Fitting a nanobody to a strand edge and a charged helix

An exposed strand edge offers backbone groups that need hydrogen-bond partners, while the nonpolar side chains around it are best shielded from water. The target, an HPr-rel-A system PqqD family protein from Pseudomonadota, presented such an edge beside a helix bearing charged residues, so a binder faced several kinds of chemistry in a small area. All structures and binding outcomes described here were computed, not measured.

Target sequence: MHRYRAAPAATLRIEPLDSLTLIYHRTSGITHVVDSPVPELIAALDNQTLTLDEALAALAAAHDLIDPDRAALAARLGELTQAGLVEQV

Starting nanobody sequence: QVQLVETGGGLVQPGGSLRLSCTASGFTHSGNESNWVRQAPGKGLEWLSSINLLGDTTTYADSVKGRFTISRDNAKNTLYLQMNSLQPDDTAVYFCARMIRIAPSISRLYWGQGTQVTVSS

Predicted starting complex, target first:
Amino acid sequence: MHRYRAAPAATLRIEPLDSLTLIYHRTSGITHVVDSPVPELIAALDNQTLTLDEALAALAAAHDLIDPDRAALAARLGELTQAGLVEQV
Amino acid sequence: QVQLVETGGGLVQPGGSLRLSCTASGFTHSGNESNWVRQAPGKGLEWLSSINLLGDTTTYADSVKGRFTISRDNAKNTLYLQMNSLQPDDTAVYFCARMIRIAPSISRLYWGQGTQVTVSS
């Protein structure tokens, strides 16, 4: 069972850009451009470690999302882990 | 390795014009969208304009539509922003930025150090 946590908040600078979100990762020096639900997912993983199902439940409860797609969220977590914005613990 | 360098900023009077340039180096791929973004003093980032690789698709924020024109010269690996009818509210640091999609929900953004544009009497 995999557990996930956002990169430490001190290592991230998050800025809006119209409907998109910029995330600067201070540790790598890389800036990412992301769209929903990535900012919401990172917020749910801030200072806490969640499984995929816990993250799915948190997003569904907090954001009025249409039927949450477990496979799509797993894909997003994989992408974020590859980019260094999420850690798998 | 990857560098974007903005030039052409300066001080202009209201109603004036400037042409900004952005030279890219270190990119080894194509098909990327190129953008202009600005940040006014004490404010957040504002997206201004985008252009595709071929230069045949451009988009503009409402705040600059009709006054600003984005263009590119692929032979010189250079992006341009022609700014006309400048007003004091256009005062900002202007950045060129290149987005490269690395996953369905994530693009990587490269940007330069910016060039200062000041519109003042």

In the starting model, the nanobody's third binding loop, CDR3, made most of the contacts (numbering is sequential along each chain). Its Ser107 and Leu109 paired backbone to backbone with target Val33 and Thr31, while its residues 103 to 106 met the helix around target Glu79. Every trial made substitutions in the best nanobody so far, called the incumbent.

Trial 1 combined Ala103Val, Ser105Asp, Arg108Tyr and Leu109Asp in CDR3 and was strongly disfavored by the calculation. No reliable bound structure emerged. Ser105 had hydrogen-bonded to target Arg76 and Glu79, and Leu109 had rested on target Leu22, Thr31 and Val33. A carboxylate would plausibly be costly beside a glutamate or on a nonpolar patch, though neither was tested alone.

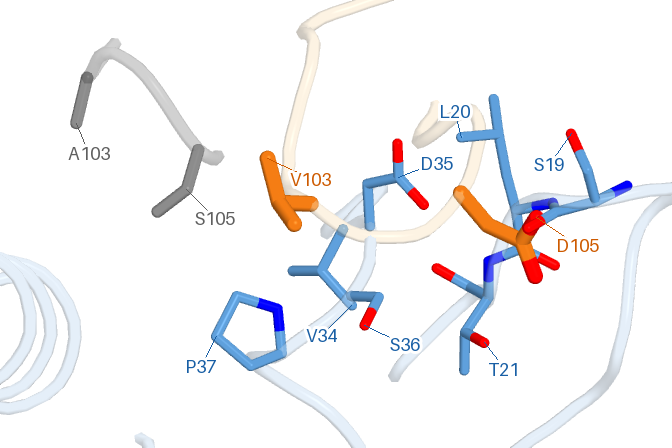
Ser105Asp and Ala103Val are laid onto the earlier pose near target Leu20, Val34 and Asp35, with old side chains gray, new ones orange and target residues blue. These views use one predicted model apiece and draw its polar contacts as dashes; the text goes by what most predictions agree on, which may be fewer bonds.

Trial 2, Met99Tyr, was predicted to weaken binding. Methionine, near the start of CDR3, had leaned on target Val33, and the variant could not be placed with confidence. A broad, rigid ring may have fitted poorly there.

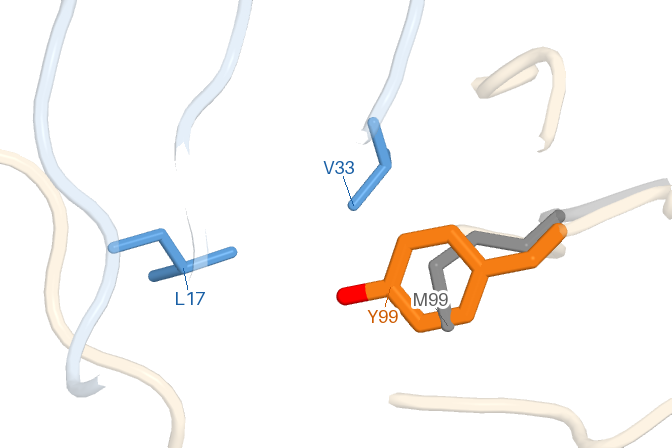
Met99Tyr is shown with target Leu17 and Val33.

In trial 3, Ala103Arg, Pro104Gly, Ser107Thr and Arg108Gln had a large negative predicted effect. The original residues had touched target Glu79, Val33 and Ile30, spanning helix and strand. Replacing proline with glycine may have loosened the loop, but without a dependable model the cause stayed open.

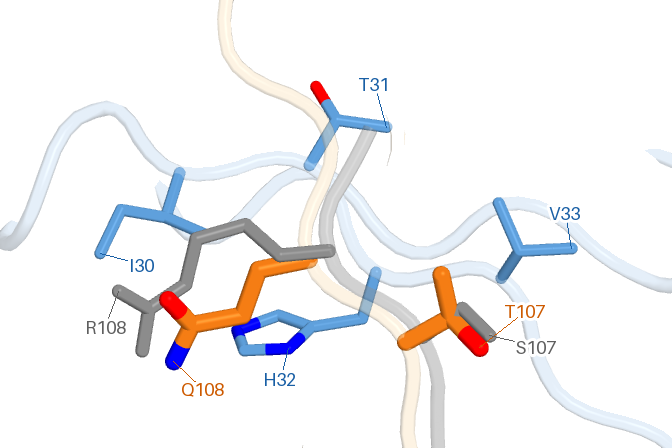
Ser107Thr and Arg108Gln are shown along target Ile30 to Val33.

Trial 4 paired Ala103Thr with Ile106Leu and was favored by the calculation. Threonine kept alanine's contact with target Glu79 and added a hydrogen bond, as suits a hydroxyl beside a carboxylate. Ile106 had touched target His32, Val34, Glu79 and Leu80, whereas leucine retained only Glu79, and the binder's Pro104 also lost its contact. The new bond may have outweighed these losses, although the two substitutions were not separated. Both were carried forward.

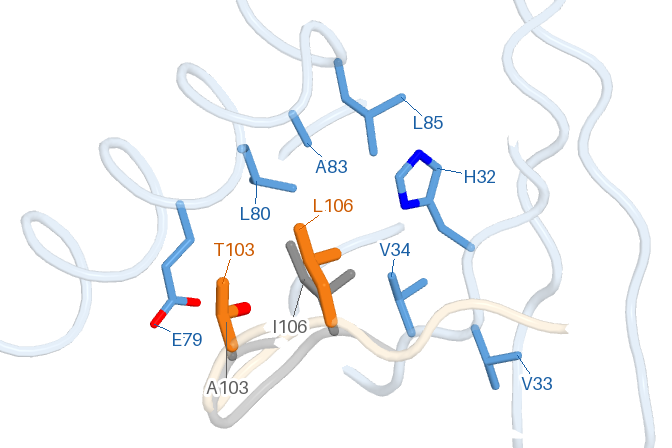
Ile106Leu and Ala103Thr are shown with target His32, Val34, Glu79 and Leu80.

Trial 5, Met99Ile, was predicted to strengthen binding and gave the next incumbent. Both side chains lay against target Val33, while the binder's Leu109 lost contact with that valine and its Trp111 with target Leu22. The contacts therefore did not explain the gain. Perhaps the stiffer, branched isoleucine gave up less freedom on binding than methionine.

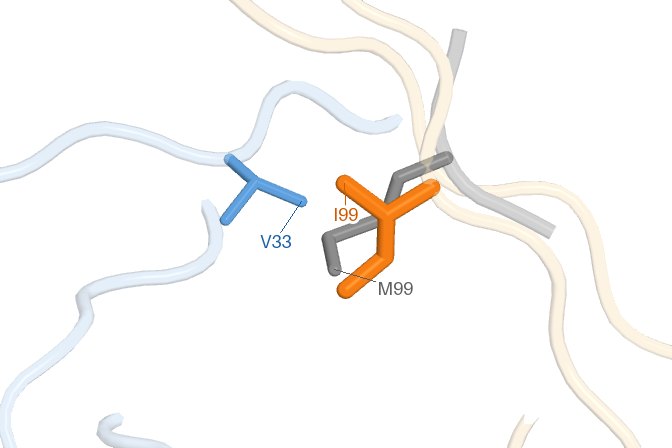
Met99Ile is shown beside target Val33.

Trial 6 introduced Glu33Thr and Ser34Asp in the binder's CDR1, Asp56Thr in CDR2 and Ile102Thr in CDR3. The predicted effect was positive, and all four were kept. None of these positions touched the target steadily, before or after. Elsewhere, framework Val37 met target Leu17, Leu109 and Trp111 recovered their lost contacts, and Ser105 gave up its hydrogen bond to target Arg76. This suggested an indirect effect on how the nanobody sat against the nonpolar surface.

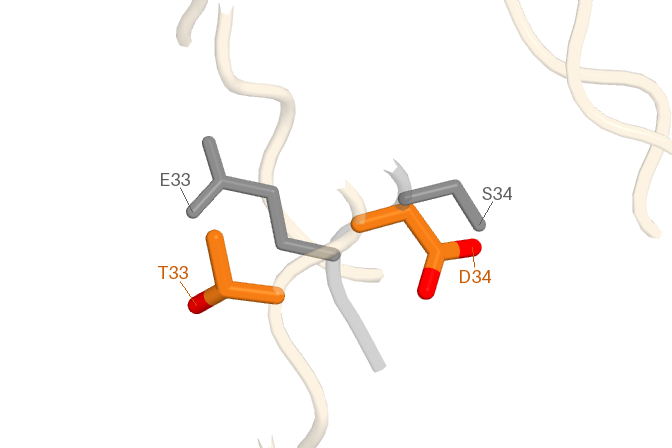
Glu33Thr and Ser34Asp are shown, with no target residue close enough to draw.

Trial 7 brought together Leu53Trp, Thr58Ile, Ile99Arg and Thr103Gly, and the calculation strongly disfavored it. The first two, in CDR2, made no steady contact in either form. Arginine still reached target Val33 but brought a charge toward a nonpolar partner, while glycine lost the hydrogen bond to target Glu79 and scarcely met it. Either change could have contributed.

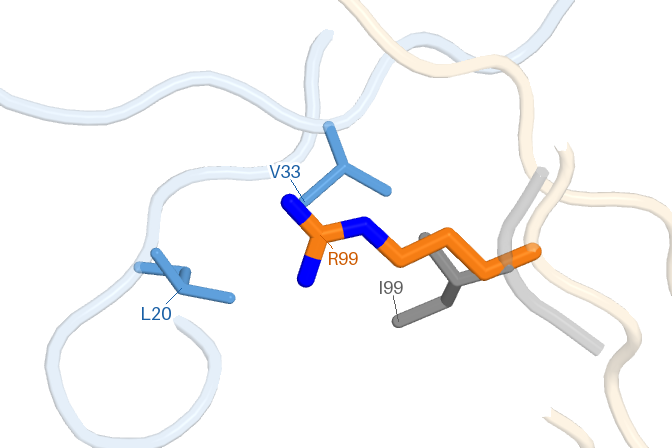
Ile99Arg is shown with target Leu20 and Val33.

Thr103Lys and Leu109Thr, in trial 8, were predicted to weaken binding greatly, and the bound arrangement was uncertain. Lysine might seem a natural partner for target Glu79, but it removed the hydroxyl already bonded there. Threonine at 109 offered less nonpolar surface to target Leu22 and Val33, another possible cost.

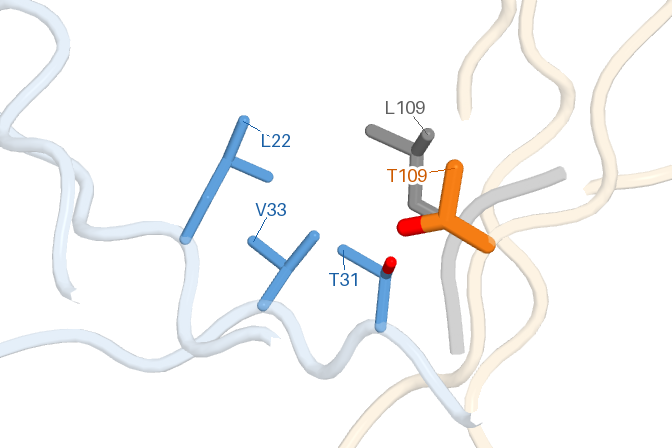
Leu109Thr is shown with target Leu22, Thr31 and Val33.

Trial 9, Pro104Arg, left predicted binding essentially unchanged and was not kept. In the incumbent, proline again rested against target Glu79. Arginine only grazed that residue despite its opposite charge, while the binder's Ser105 regained its hydrogen bond to target Arg76. The loss and gain may have offset each other.

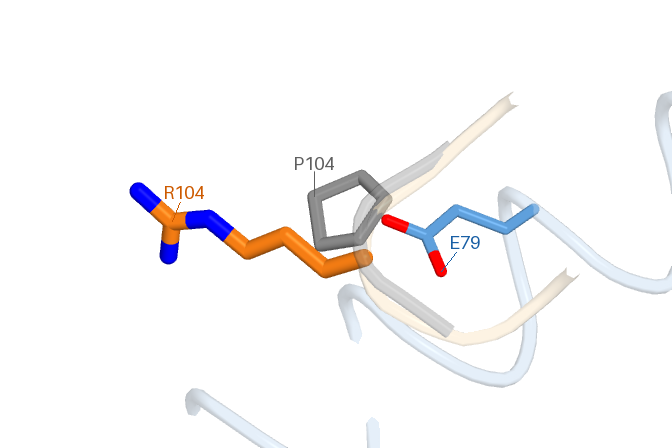
Pro104Arg is shown beside target Glu79.

For Thr103Gln with Leu106Tyr, in trial 10, the predicted effect was strongly negative. Glutamine touched target Glu79 without hydrogen-bonding to it. Leu106 by now contacted target Glu79 and Leu80, and tyrosine traded Leu80 for target His32 and Ala83. The binder's Ser105 gained packing against Glu79, but its Val37 left target Leu17. The larger side chains may have shifted the binder, making new contacts at the expense of more useful ones.

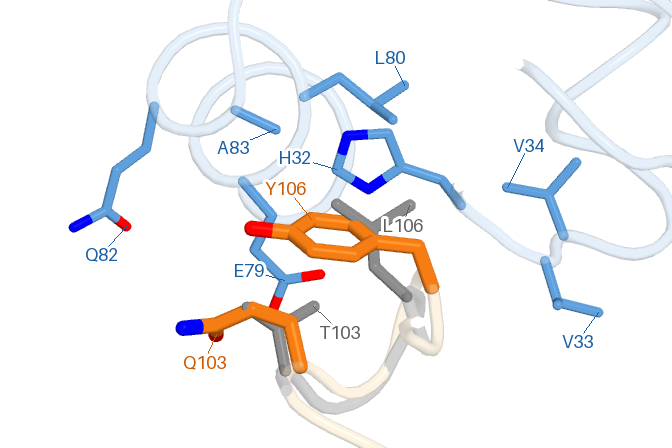
Leu106Tyr and Thr103Gln are shown with target His32, Glu79, Leu80 and Ala83.

Trial 11 tested Leu109Val alone, which the calculation disfavored. Valine preserved the backbone bond to target Thr31 and the packing against Thr31 and Val33, but no longer reached target Leu22. Framework Val37 also lost target Leu17. Leucine's extra carbon apparently helped span this patch.

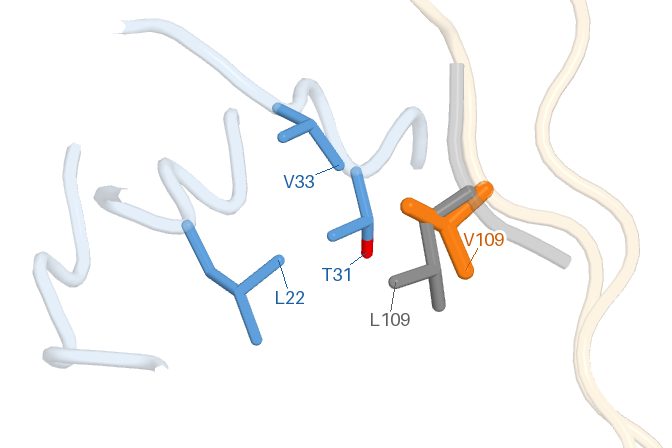
Leu109Val is shown with target Leu22, Thr31 and Val33.

Trial 12, Ile99Leu with Pro104Asn, was predicted to weaken binding sharply. Leucine still met target Val33, asparagine made only a glancing contact with target Glu79, and framework Val37 parted from target Leu17. These modest changes did not fully explain so large a decline, and neither substitution could be blamed alone.

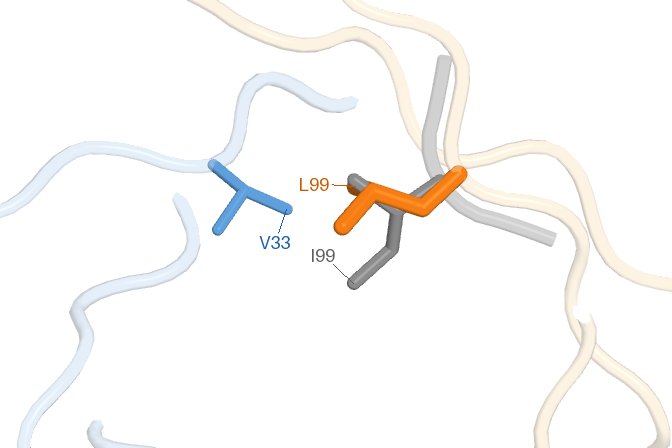
Ile99Leu is shown beside target Val33.

In trial 13, His29Gly, Thr33Ser, Ile99Arg and Thr103Gly had a negative predicted effect. The two CDR1 positions remained without steady contacts. As in trial 7, arginine lay against target Val33 and glycine forfeited the hydrogen bond to target Glu79; here the binder's Leu106 also lost target Leu80. The repetition cast suspicion on the shared pair without distinguishing between them.

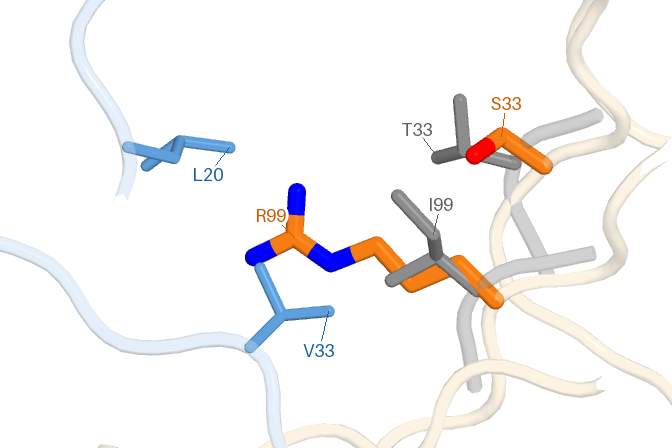
Ile99Arg and Thr33Ser are shown with target Leu20 and Val33.

Trial 14 combined Thr103Tyr and Leu106Thr and was heavily disfavored by the calculation. No trustworthy complex was obtained. A bulky ring replaced the small hydrogen-bond donor at target Glu79, and a shorter, polar residue replaced the leucine against target Leu80, so both sites may have been mismatched.

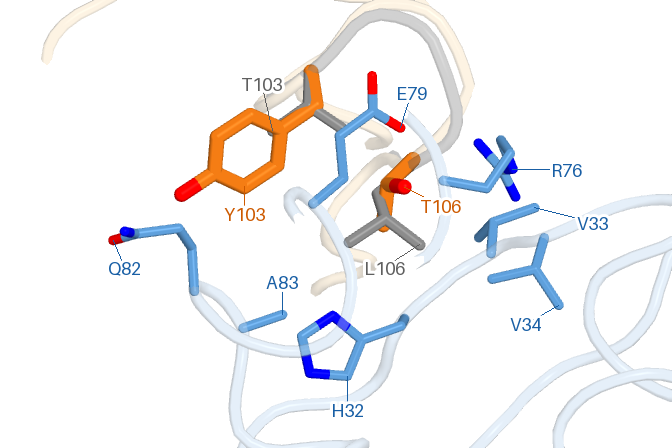
Leu106Thr and Thr103Tyr are shown with target His32, Val34, Arg76 and Glu79.

Thr103Ser, Ser105Gly, Leu106Ile and Leu109Phe made up trial 15, whose predicted effect was large and negative. The variant had no convincing placement. Although three changes looked conservative, they altered shape at established contacts, and glycine removed the side chain with which Ser105 had bonded to target Glu79. Several small mismatches may have added up.

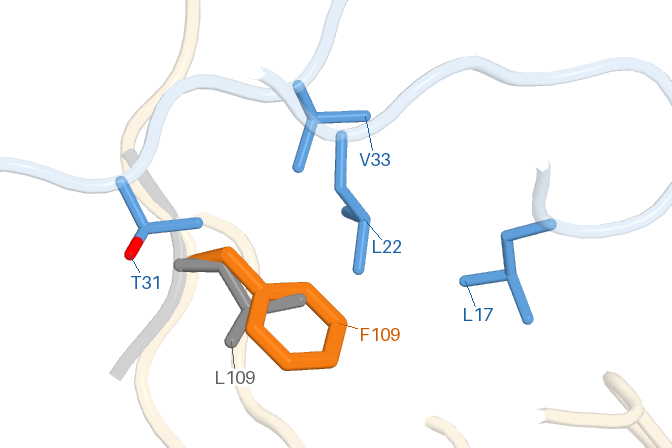
Leu109Phe is shown with target Leu17, Leu22, Thr31 and Val33.

The calculation strongly opposed Pro104Ser, Leu106Met, Arg108Phe and Leu109Asn in trial 16, and the new contacts could not be established. The old residues had covered target Glu79, Leu80, Ile30 and the patch around Leu22. Asparagine's polar amide seemed a poor match for that patch, though any of the four could have contributed.

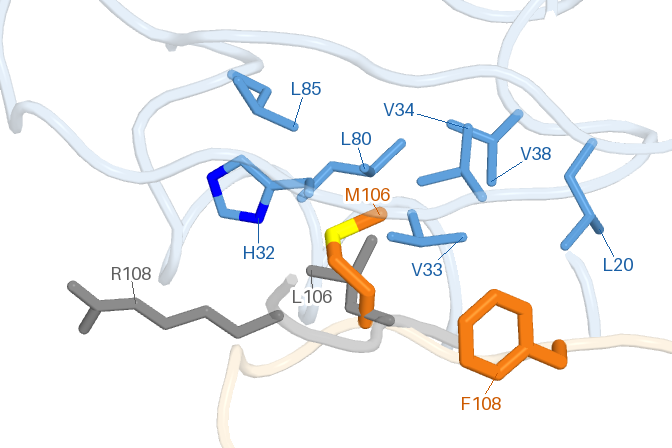
Leu106Met and Arg108Phe are shown with target His32, Val33, Val34 and Leu80.

Trial 17, Pro104Leu, was predicted to weaken binding. Proline's packing against target Glu79 gave way to a backbone hydrogen bond, and the binder's Ser105 bonded to target Arg76 again. These added bonds did not explain the decline. Nor was the loss of proline's rigidity a sufficient reason, since arginine had been tolerated here.

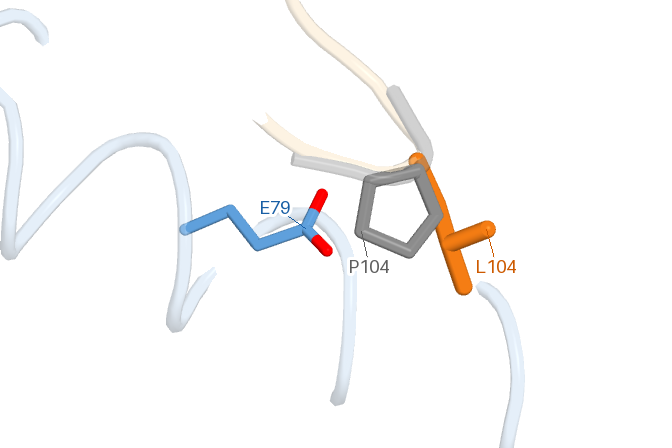
Pro104Leu is shown beside target Glu79.

Trial 18 paired Arg108Asn with Leu109Ile and was disfavored by the calculation. Isoleucine kept all of leucine's partners and its backbone bond. Arginine had lain against target Ile30, whereas asparagine only brushed target residues 30 to 33. Losing arginine's long hydrocarbon stem was a plausible cause, though altered branching at 109 could also have mattered.

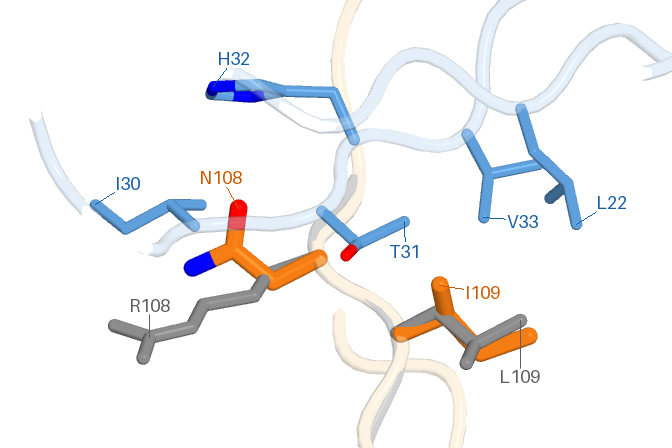
Leu109Ile and Arg108Asn are shown with target Leu22 and Ile30 to Val33.

The best design overall was the incumbent from trial 6, which the calculation strongly favored over the start. It carried Glu33Thr, Ser34Asp, Asp56Thr, Met99Ile, Ile102Thr, Ala103Thr and Ile106Leu, and its interface was predicted with confidence.

Final nanobody sequence: QVQLVETGGGLVQPGGSLRLSCTASGFTHSGNTDNWVRQAPGKGLEWLSSINLLGTTTTYADSVKGRFTISRDNAKNTLYLQMNSLQPDDTAVYFCARIIRTTPSLSRLYWGQGTQVTVSS

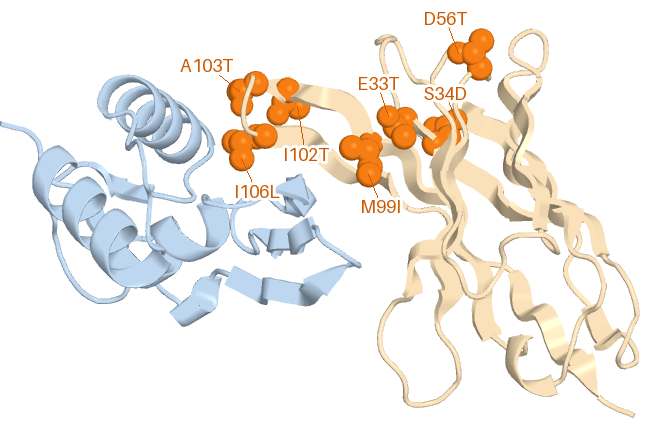
The whole final complex is shown with the target pale blue, the binder pale orange and the side chains that differ from the start as orange spheres.

The predictions favored a binder whose residues 107 and 109 paired with the backbone of target Val33 and Thr31, with aliphatic side chains alongside. Single substitutions supported isoleucine at binder position 99, against target Val33, and leucine at 109, long enough to reach target Leu22. The binder's Arg108 covered target Ile30, while framework Val37, Trp47 and Trp111 extended the packing across target Leu17 and Leu22. At the helix, the favored design offered target Glu79 small hydroxyl donors, Thr103 and Ser105, with Pro104 between them and Leu106 against target Leu80, although the evidence for 103, 105 and 106 came only from combined substitutions.

The clearest things to avoid, by these predictions, were tyrosine at binder position 99, leucine at 104 and valine at 109. Combined trials argued less directly against arginine at 99, glycine or bulky residues at 103, and polar or charged side chains at 109.